# Substitutions in a minibinder against a NIPSNAP domain-containing protein

The surface this binder covers combines a hydrophobic patch, formed by helices and strands, with an adjoining loop and strand rich in acidic residues. It belongs to a NIPSNAP domain-containing protein from an Actinomycetota bacterium. All structures and outcomes described here are computed, and no affinity has been measured.

Target sequence: MTKVVEQSYWKLAEGQREIFDKVVAEMIALAKAEFNVDVTYGAVQNGTQGGNFLFIFTYPDGATFGKFIDTYRTNAAWQGLMKKYEGVPIDELVSDIERIHML

Starting binder, 75 residues: SFRERLYGAVRAGDVEAFERLMEEVGDPELAELVREAFARRRASKRRNGGKPDFLVAFMAGQLVETAVEFVERNQ

The two are predicted to dock like this:
Amino acid sequence: MTKVVEQSYWKLAEGQREIFDKVVAEMIALAKAEFNVDVTYGAVQNGTQGGNFLFIFTYPDGATFGKFIDTYRTNAAWQGLMKKYEGVPIDELVSDIERIHML
Amino acid sequence: SFRERLYGAVRAGDVEAFERLMEEVGDPELAELVREAFARRRASKRRNGGKPDFLVAFMAGQLVETAVEFVERNQ
């Protein structure tokens, strides 16, 4: 019935763009394959978040959102991703992680 | 707000404040998940010279928002 969207803004650690894009590409593929979650991101060009990155997670319904939130941390593919990309830092989460029910 | 107080306690290294906030969560299992996520975040931060792994920070941030929902439900 209702899509759920999670969005957040992140400040990237200096000099990490190439490896960060690799982490994100694999996270996007994993989220879709394991959880049916669509993930997109973009470089914010202007405004108060200019220079930061916006992440958007789109869940087709509340059941998908609930399943993701309850299970992803122990999912074997997710654990593998975390191990593979140990040491790839972020400077900061610069916003709340907002959860939005689409109308 | 709970979120601001939690990250404030984390930045200050204020263990007592952090533990009081975990009691406010009202769900022992969720509180333990938050403790584990921030322990992992702290260890990652030490390993990386002051900045946590992205995926570790992401998990911690998501758990904070779930904890916020529990705290707000009980107010």

The binder's fourth helix lies on the hydrophobic patch, and the loop before it runs along target residues Glu86 to Asp91. Each round changes the running best, initially the starting binder, and is compared with it.

## Round 1: p.Met59Ala

The p.Met59Ala variant is predicted to be a much weaker binder than the running best. Binder Met59, in helix 4, rests against target Tyr72, Arg73, Trp78 and Met82. With alanine, the complex cannot be modelled reliably, probably because a methyl group is too short to reach these residues.

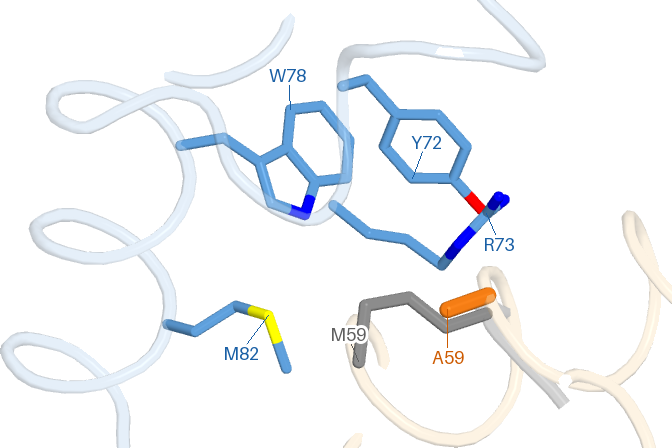
p.Met59Ala beside target Tyr72, Arg73, Trp78 and Met82, with the old side chain gray, the new one orange and target residues blue. The close-ups each come from a single predicted structure, whose polar contacts are dashed; only those that persist from model to model count as bonds in the text.

## Round 2: p.Leu55Ile

Introducing p.Leu55Ile brings a large decline in predicted binding. Binder Leu55, in helix 4, nestles among target Val23, Trp78, Leu81 and Met82, and the variant has no dependable placement. Isoleucine is as large as leucine but branches nearer the backbone, which suggests that shape matters here.

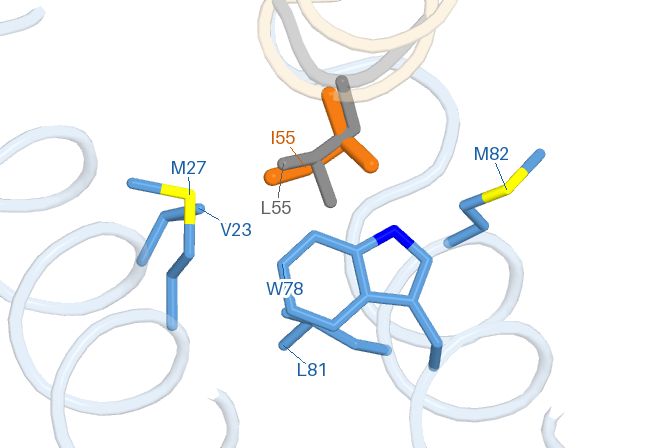
p.Leu55Ile with target Val23, Met27, Trp78, Leu81 and Met82.

## Round 3: p.Met59Tyr

Predicted binding after p.Met59Tyr deteriorates. The tyrosine retains contact with target Tyr72, Arg73 and Met82 and hydrogen-bonds to Tyr72 through the backbone, but no longer meets Trp78. Binder Leu55 also loses target Trp78, and binder Phe58 loses target Tyr72. The rigid ring may disturb neighboring packing, at a cost that new hydrogen bonds from binder Arg11 and Arg40 do not repay.

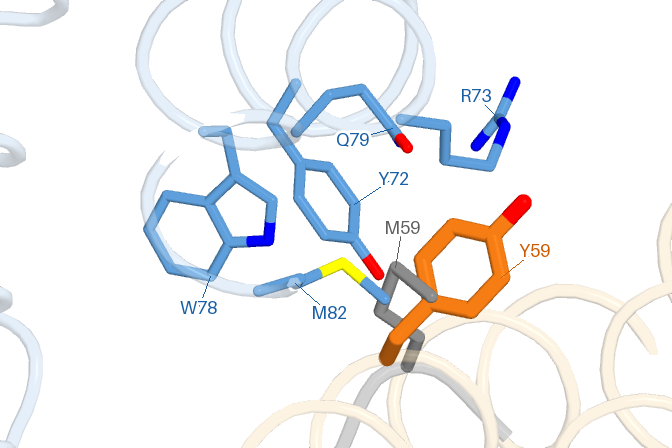
p.Met59Tyr with target Tyr72, Arg73, Trp78, Gln79 and Met82.

## Round 4: p.Ala57Tyr

The p.Ala57Tyr variant is expected to bind far more weakly than the running best. Binder Ala57, in helix 4, sits against target Trp10. The variant's position on the target is uncertain, plausibly because a phenol ring does not fit where a methyl group did.

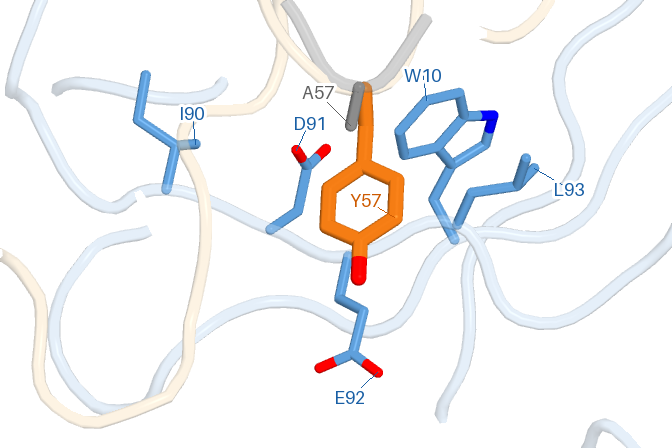
p.Ala57Tyr with target Trp10 and Ile90 to Leu93.

## Round 5: p.Phe54Glu

With p.Phe54Glu comes a steep drop in modelled binding. Binder Phe54, at the start of helix 4, contacts target Trp10, Phe20, Met27, Phe55 and Ile90, while its backbone hydrogen-bonds to that of Val88. Glutamate yields no convincing complex. Losing the ring and burying a charge in this nonpolar pocket are both likely to be costly.

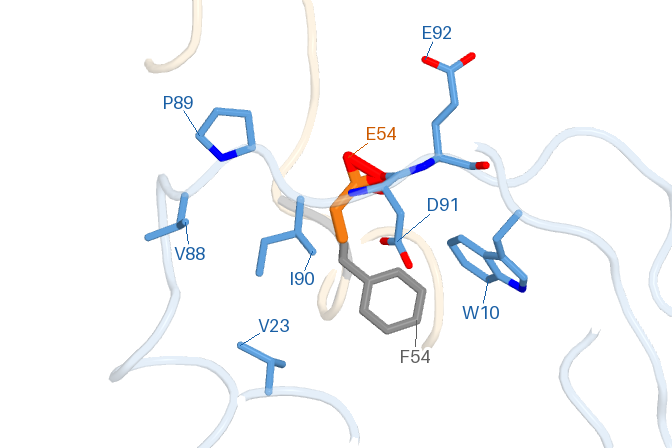
p.Phe54Glu with target Trp10, Val23 and Val88 to Glu92.

## Round 6: p.Phe54Tyr/p.Leu55Phe/p.Ala57Ile

Computed binding after p.Phe54Tyr/p.Leu55Phe/p.Ala57Ile deteriorates sharply. All three binder residues originally face the hydrophobic patch, and each replacement is larger. No reliable arrangement emerges. Crowding is a reasonable inference, although it cannot be assigned to any one substitution.

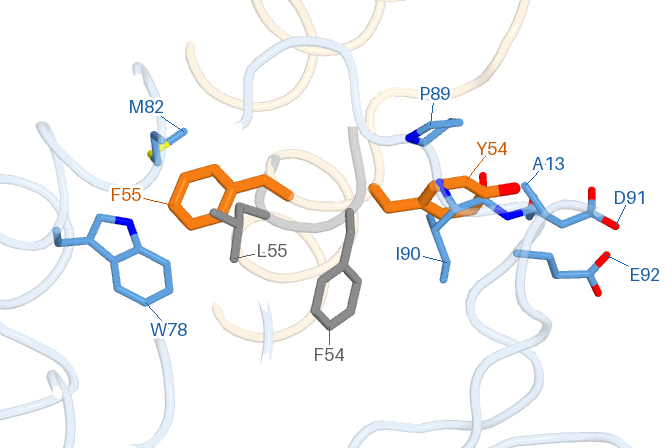
p.Phe54Tyr and p.Leu55Phe, laid onto the earlier design's pose, with target Ala13, Trp78, Met82 and Pro89 to Glu92.

## Round 7: p.Arg3His/p.Lys51Arg/p.Asp53Gly

The p.Arg3His/p.Lys51Arg/p.Asp53Gly variant is a much weaker predicted binder than the running best. In helix 1, binder His3 only grazes target Ser95, giving up arginine's salt bridge to Asp96. In the loop, binder Arg51 contacts target Ala13, Pro89 and Asp91 without reproducing lysine's salt bridge to Asp91. Binder Gly53 lacks aspartate's packing on target Glu86 and its hydrogen bond to the Gly87 backbone. These polar losses may add up, but their shares are unknown.

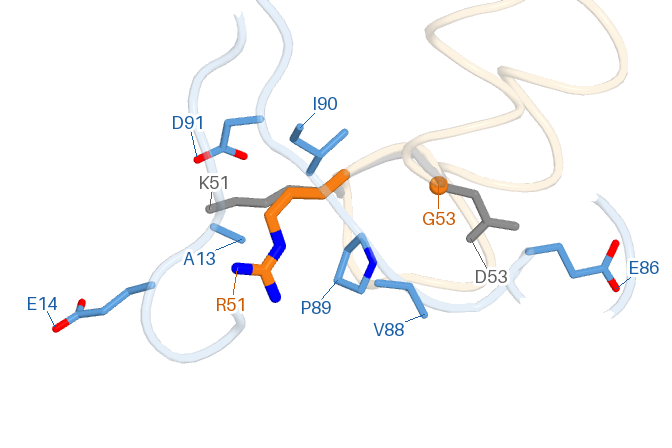
p.Lys51Arg and p.Asp53Gly with target Ala13, Glu14, Glu86 and Val88 to Asp91.

## Round 8: p.Asn48Glu

Introducing p.Asn48Glu produces a large decline in expected binding, and the model cannot place the variant with confidence. Binder Asn48, in helix 3, only brushes target Gly87 and Pro89, so its contacts do not explain the result. Repulsion from the target's acidic loop is one possibility.

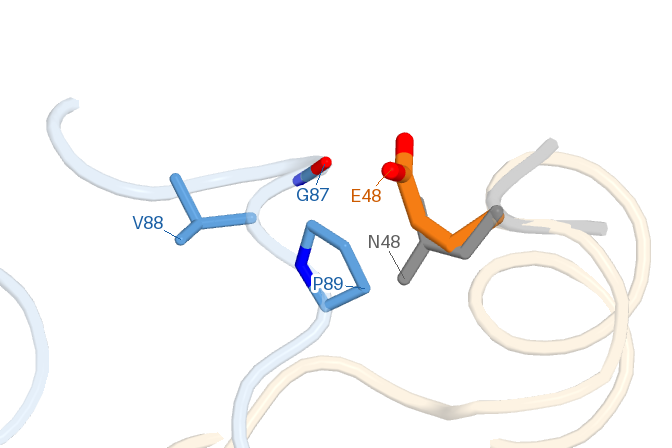
p.Asn48Glu with target Gly87, Val88 and Pro89.

## Round 9: p.Phe54Asp/p.Leu55Ile/p.Phe58Leu

Predicted binding after p.Phe54Asp/p.Leu55Ile/p.Phe58Leu falls steeply, and the complex is poorly defined. Binder Phe58, in helix 4, originally lies among the target aromatics Trp10, Phe57, Tyr72 and Trp78, where leucine would offer less surface. Its effect cannot be separated, because isoleucine at binder position 55 and an acid at 54 are each unfavorable alone.

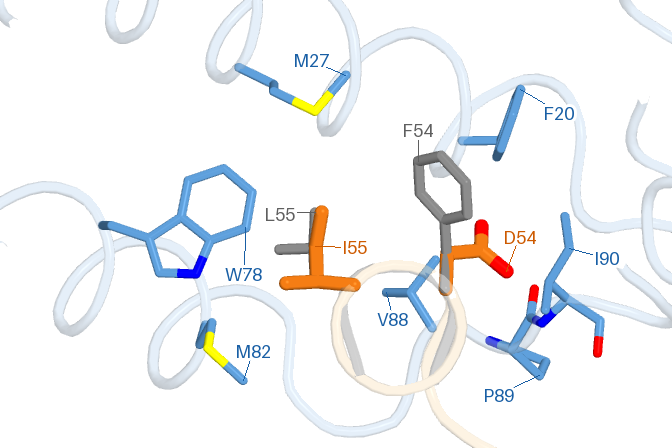
p.Phe54Asp and p.Leu55Ile, laid onto the earlier design's pose, with target Phe20, Met27, Trp78, Met82 and Val88 to Ile90.

## Round 10: p.Tyr7Phe

The p.Tyr7Phe variant is modelled as a weaker binder than the running best. Binder Tyr7, in helix 1, makes marginal contact with target Leu93, and phenylalanine packs against it more fully. Only a hydroxyl is removed, and these contacts do not account for the decline.

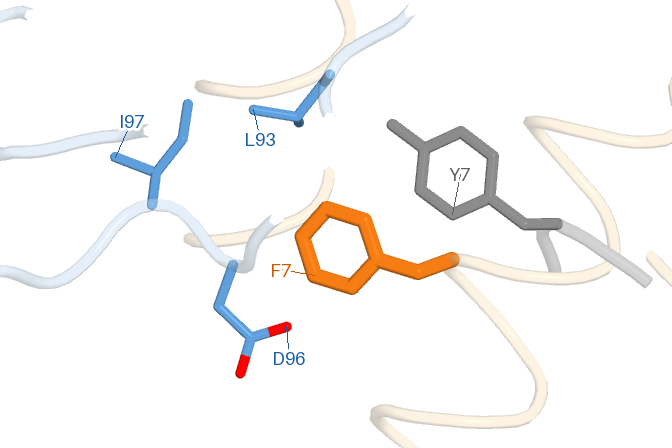
p.Tyr7Phe with target Leu93, Asp96 and Ile97.

## Round 11: p.Lys51Tyr

Introducing p.Lys51Tyr causes a large fall in predicted binding. The tyrosine lies against target Ala13 and Pro89, abandoning lysine's packing and salt bridge with Asp91. Elsewhere, binder Met59 loses target Trp78 and binder Gln62 loses its backbone hydrogen bond with target Arg99. Added packing by binder Arg47 and Leu55 apparently does not compensate.

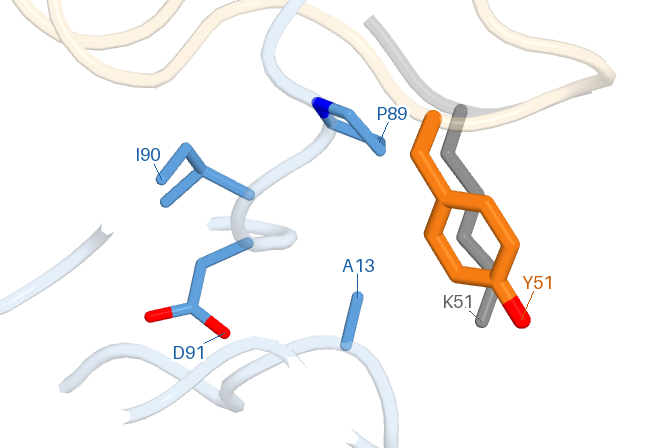
p.Lys51Tyr with target Ala13, Pro89, Ile90 and Asp91.

## Round 12: p.Lys51Met

Modelled binding after p.Lys51Met deteriorates greatly, leaving no trustworthy complex. Methionine resembles lysine in length and flexibility but is uncharged. The arginine and tyrosine variants also lack the salt bridge to target Asp91, suggesting that a well-placed amine helps seat the binder's loop.

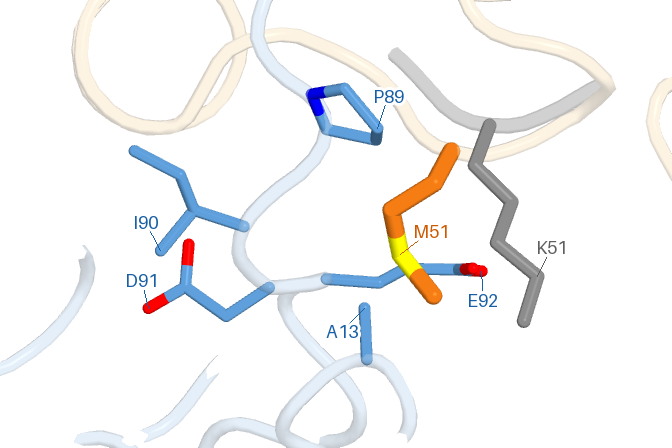
p.Lys51Met with target Ala13 and Pro89 to Glu92.

## Round 13: p.Asn48Tyr/p.Pro52Lys/p.Asp53Tyr

The p.Asn48Tyr/p.Pro52Lys/p.Asp53Tyr variant is predicted to bind much more weakly than the running best. Binder Pro52 and Asp53 originally hydrogen-bond to the backbone at target Ile90 and Gly87, respectively, with binder Asn48 at the margin. The variant finds no settled position. Replacing the rigid proline while adding bulk may reshape the loop, though no single cause is isolated.

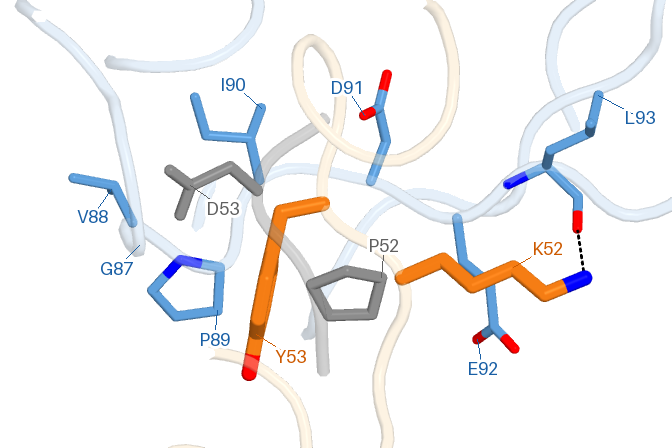
p.Asp53Tyr and p.Pro52Lys with target Gly87 to Leu93.

## Round 14: p.Pro52Val/p.Asp53Phe/p.Glu65Phe

Introducing p.Pro52Val/p.Asp53Phe/p.Glu65Phe gives a large decline in computed binding, again without a reliable structure. Binder Glu65, in helix 4, touches target Ile97 and lies near the like-charged Asp96, so phenylalanine might relieve repulsion. Any such benefit may be masked by replacing the same two loop residues as in round 13.

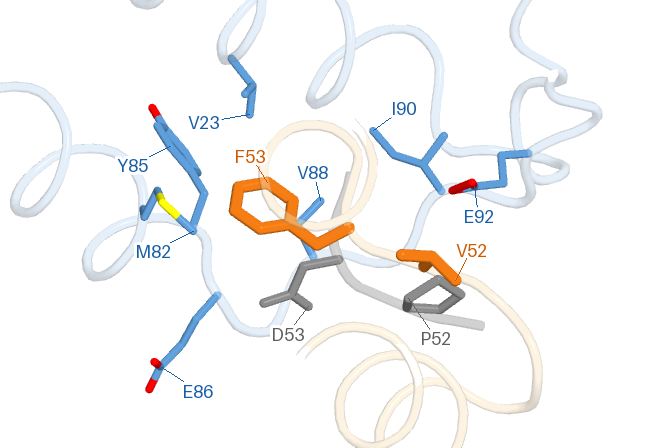
p.Asp53Phe and p.Pro52Val with target Val23, Met82, Tyr85, Glu86, Val88, Ile90 and Glu92.

## Round 15: p.Met59Glu

Predicted binding after p.Met59Glu improves. Like methionine, glutamate packs against target Tyr72, Arg73 and Met82, but it replaces packing on Trp78 with a hydrogen bond. Binder Phe54 also gains contact with target Val23. A flexible chain with a polar tip seems to suit this site, supplying the reach alanine lacks without tyrosine's bulk. The variant becomes the running best.

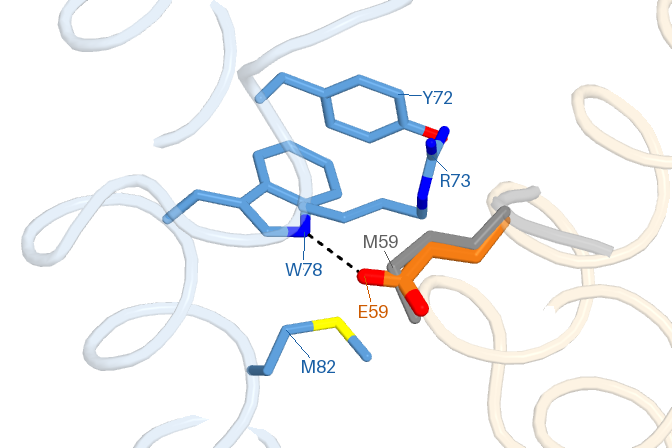
p.Met59Glu with target Tyr72, Arg73, Trp78 and Met82.

## Round 16: p.Arg46Glu

The p.Arg46Glu variant is a stronger predicted binder than the running best. Neither side chain at this helix 3 position contacts the target consistently, so the effect is presumably indirect. Binder Arg11 gains a salt bridge to target Glu92 and a hydrogen bond to the Leu93 backbone. Binder Val56 now meets target Met82, while binder Phe54 loses target Val23. The substitution is carried forward alongside p.Met59Glu.

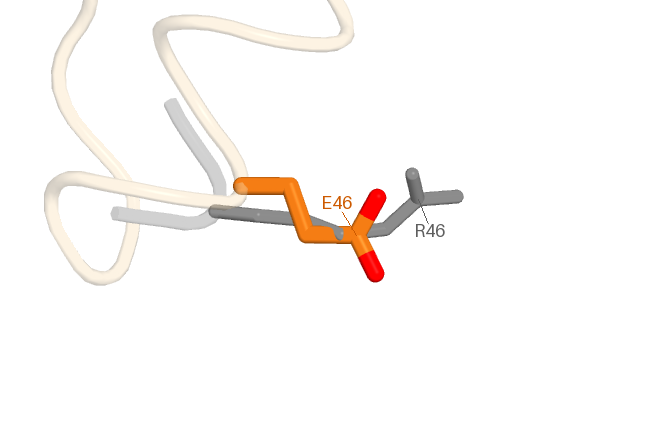
p.Arg46Glu, with no target residue close enough to be drawn.

## Round 17: p.Tyr7Phe/p.Arg11Ala/p.Ala57Ser

Introducing p.Tyr7Phe/p.Arg11Ala/p.Ala57Ser leads to a large decline in predicted binding. In the running best, binder Tyr7 rests on target Asp96 and hydrogen-bonds to the Ile97 backbone, while binder Arg11 engages target Glu92 and Leu93. Neither replacement holds a lasting contact, whereas binder Ser57 still meets target Trp10. Loss of the helix 1 contacts is the likeliest explanation, although the substitutions are not separated here.

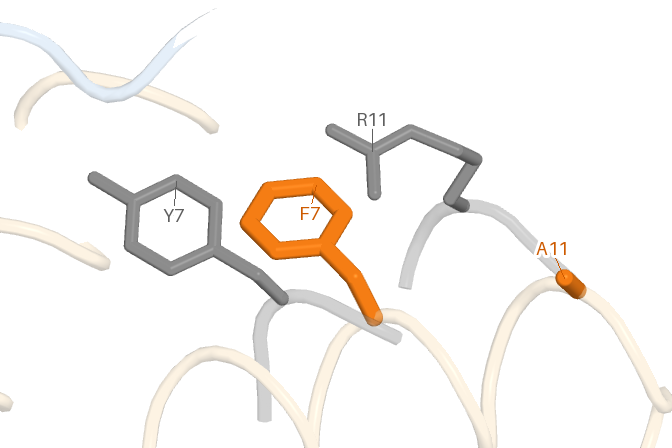
p.Arg11Ala and p.Tyr7Phe, with the old binder laid onto the new pose and no target residue close enough to be drawn.

## Round 18: p.Gly13Ser/p.Leu33Gln/p.Gly61Tyr

Expected binding after p.Gly13Ser/p.Leu33Gln/p.Gly61Tyr improves. Binder position 13, in a loop, stays clear of the target, and position 33, in helix 3, still only grazes target Arg73. In helix 4, where Gly61 scarcely reaches target Leu93 and Ile97, tyrosine packs against both and Trp10, and hydrogen-bonds to Glu92. Binder Arg41 replaces Arg11 in the salt bridge to target Glu92. Filling the space beside glycine plausibly helps, but p.Gly61Tyr is not tested alone. All three substitutions are retained.

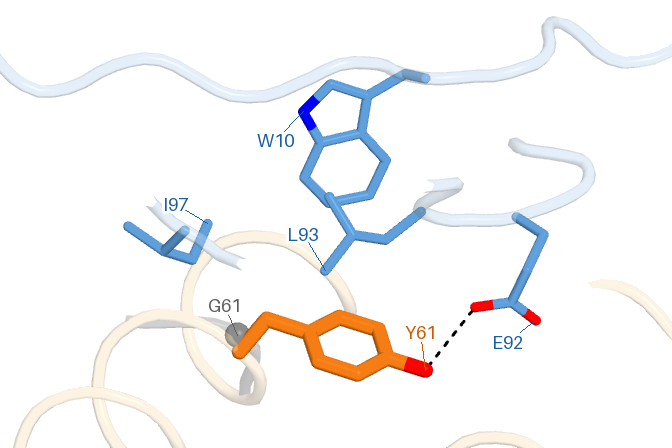
p.Gly61Tyr with target Trp10, Glu92, Leu93 and Ile97.

## The resulting design

The best design overall carries p.Gly13Ser/p.Leu33Gln/p.Arg46Glu/p.Met59Glu/p.Gly61Tyr. It is predicted to bind far better than the starting binder, with a confidently modelled interface.

Final sequence: SFRERLYGAVRASDVEAFERLMEEVGDPELAEQVREAFARRRASKERNGGKPDFLVAFEAYQLVETAVEFVERNQ

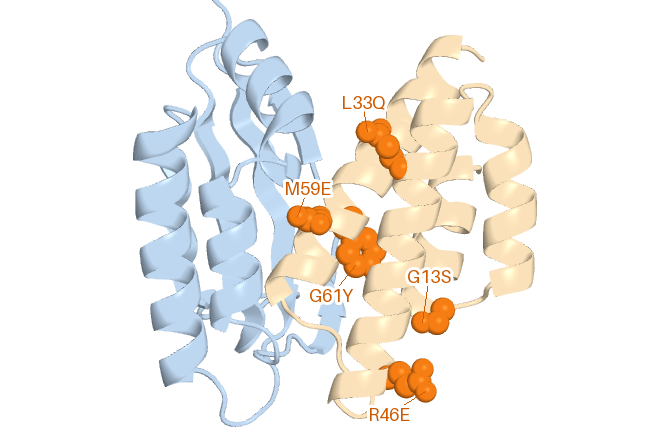
The whole final complex, with the target pale blue, the binder pale orange and side chains that differ from the start as orange spheres.

## What the target asks of a binder

The predictions favor a closely fitted hydrophobic core on binder helix 4: phenylalanine at 54 and 58, leucine at 55, and a small residue at 57 against target Trp10. Beside this core, they favor glutamate at binder position 59, hydrogen-bonding to target Trp78. Tyrosine at binder position 61 appears to suit the surface between target Trp10, Leu93 and Ile97, with the caveat that it arrives with two other substitutions.

Around the core, the models favor keeping the binder's Lys51, Pro52 and Asp53 loop, although Lys51 ends up contacting target Asp91 without a salt bridge. Binder Arg3, Arg41 and Arg47 pair with target Asp96, Glu92 and Glu86, respectively, and binder Tyr7 and Arg11 hydrogen-bond to the target backbone. Binder Gln62, Thr66 and Glu69 provide polar partners for target Arg99. Glutamate at binder position 46 is favored despite having no steady contact.

On the binder, the predictions argue against an acid at 54 or 48, isoleucine at 55, a bulky ring at 57, alanine or tyrosine at 59, an uncharged residue at 51, and removal of the Tyr7 hydroxyl.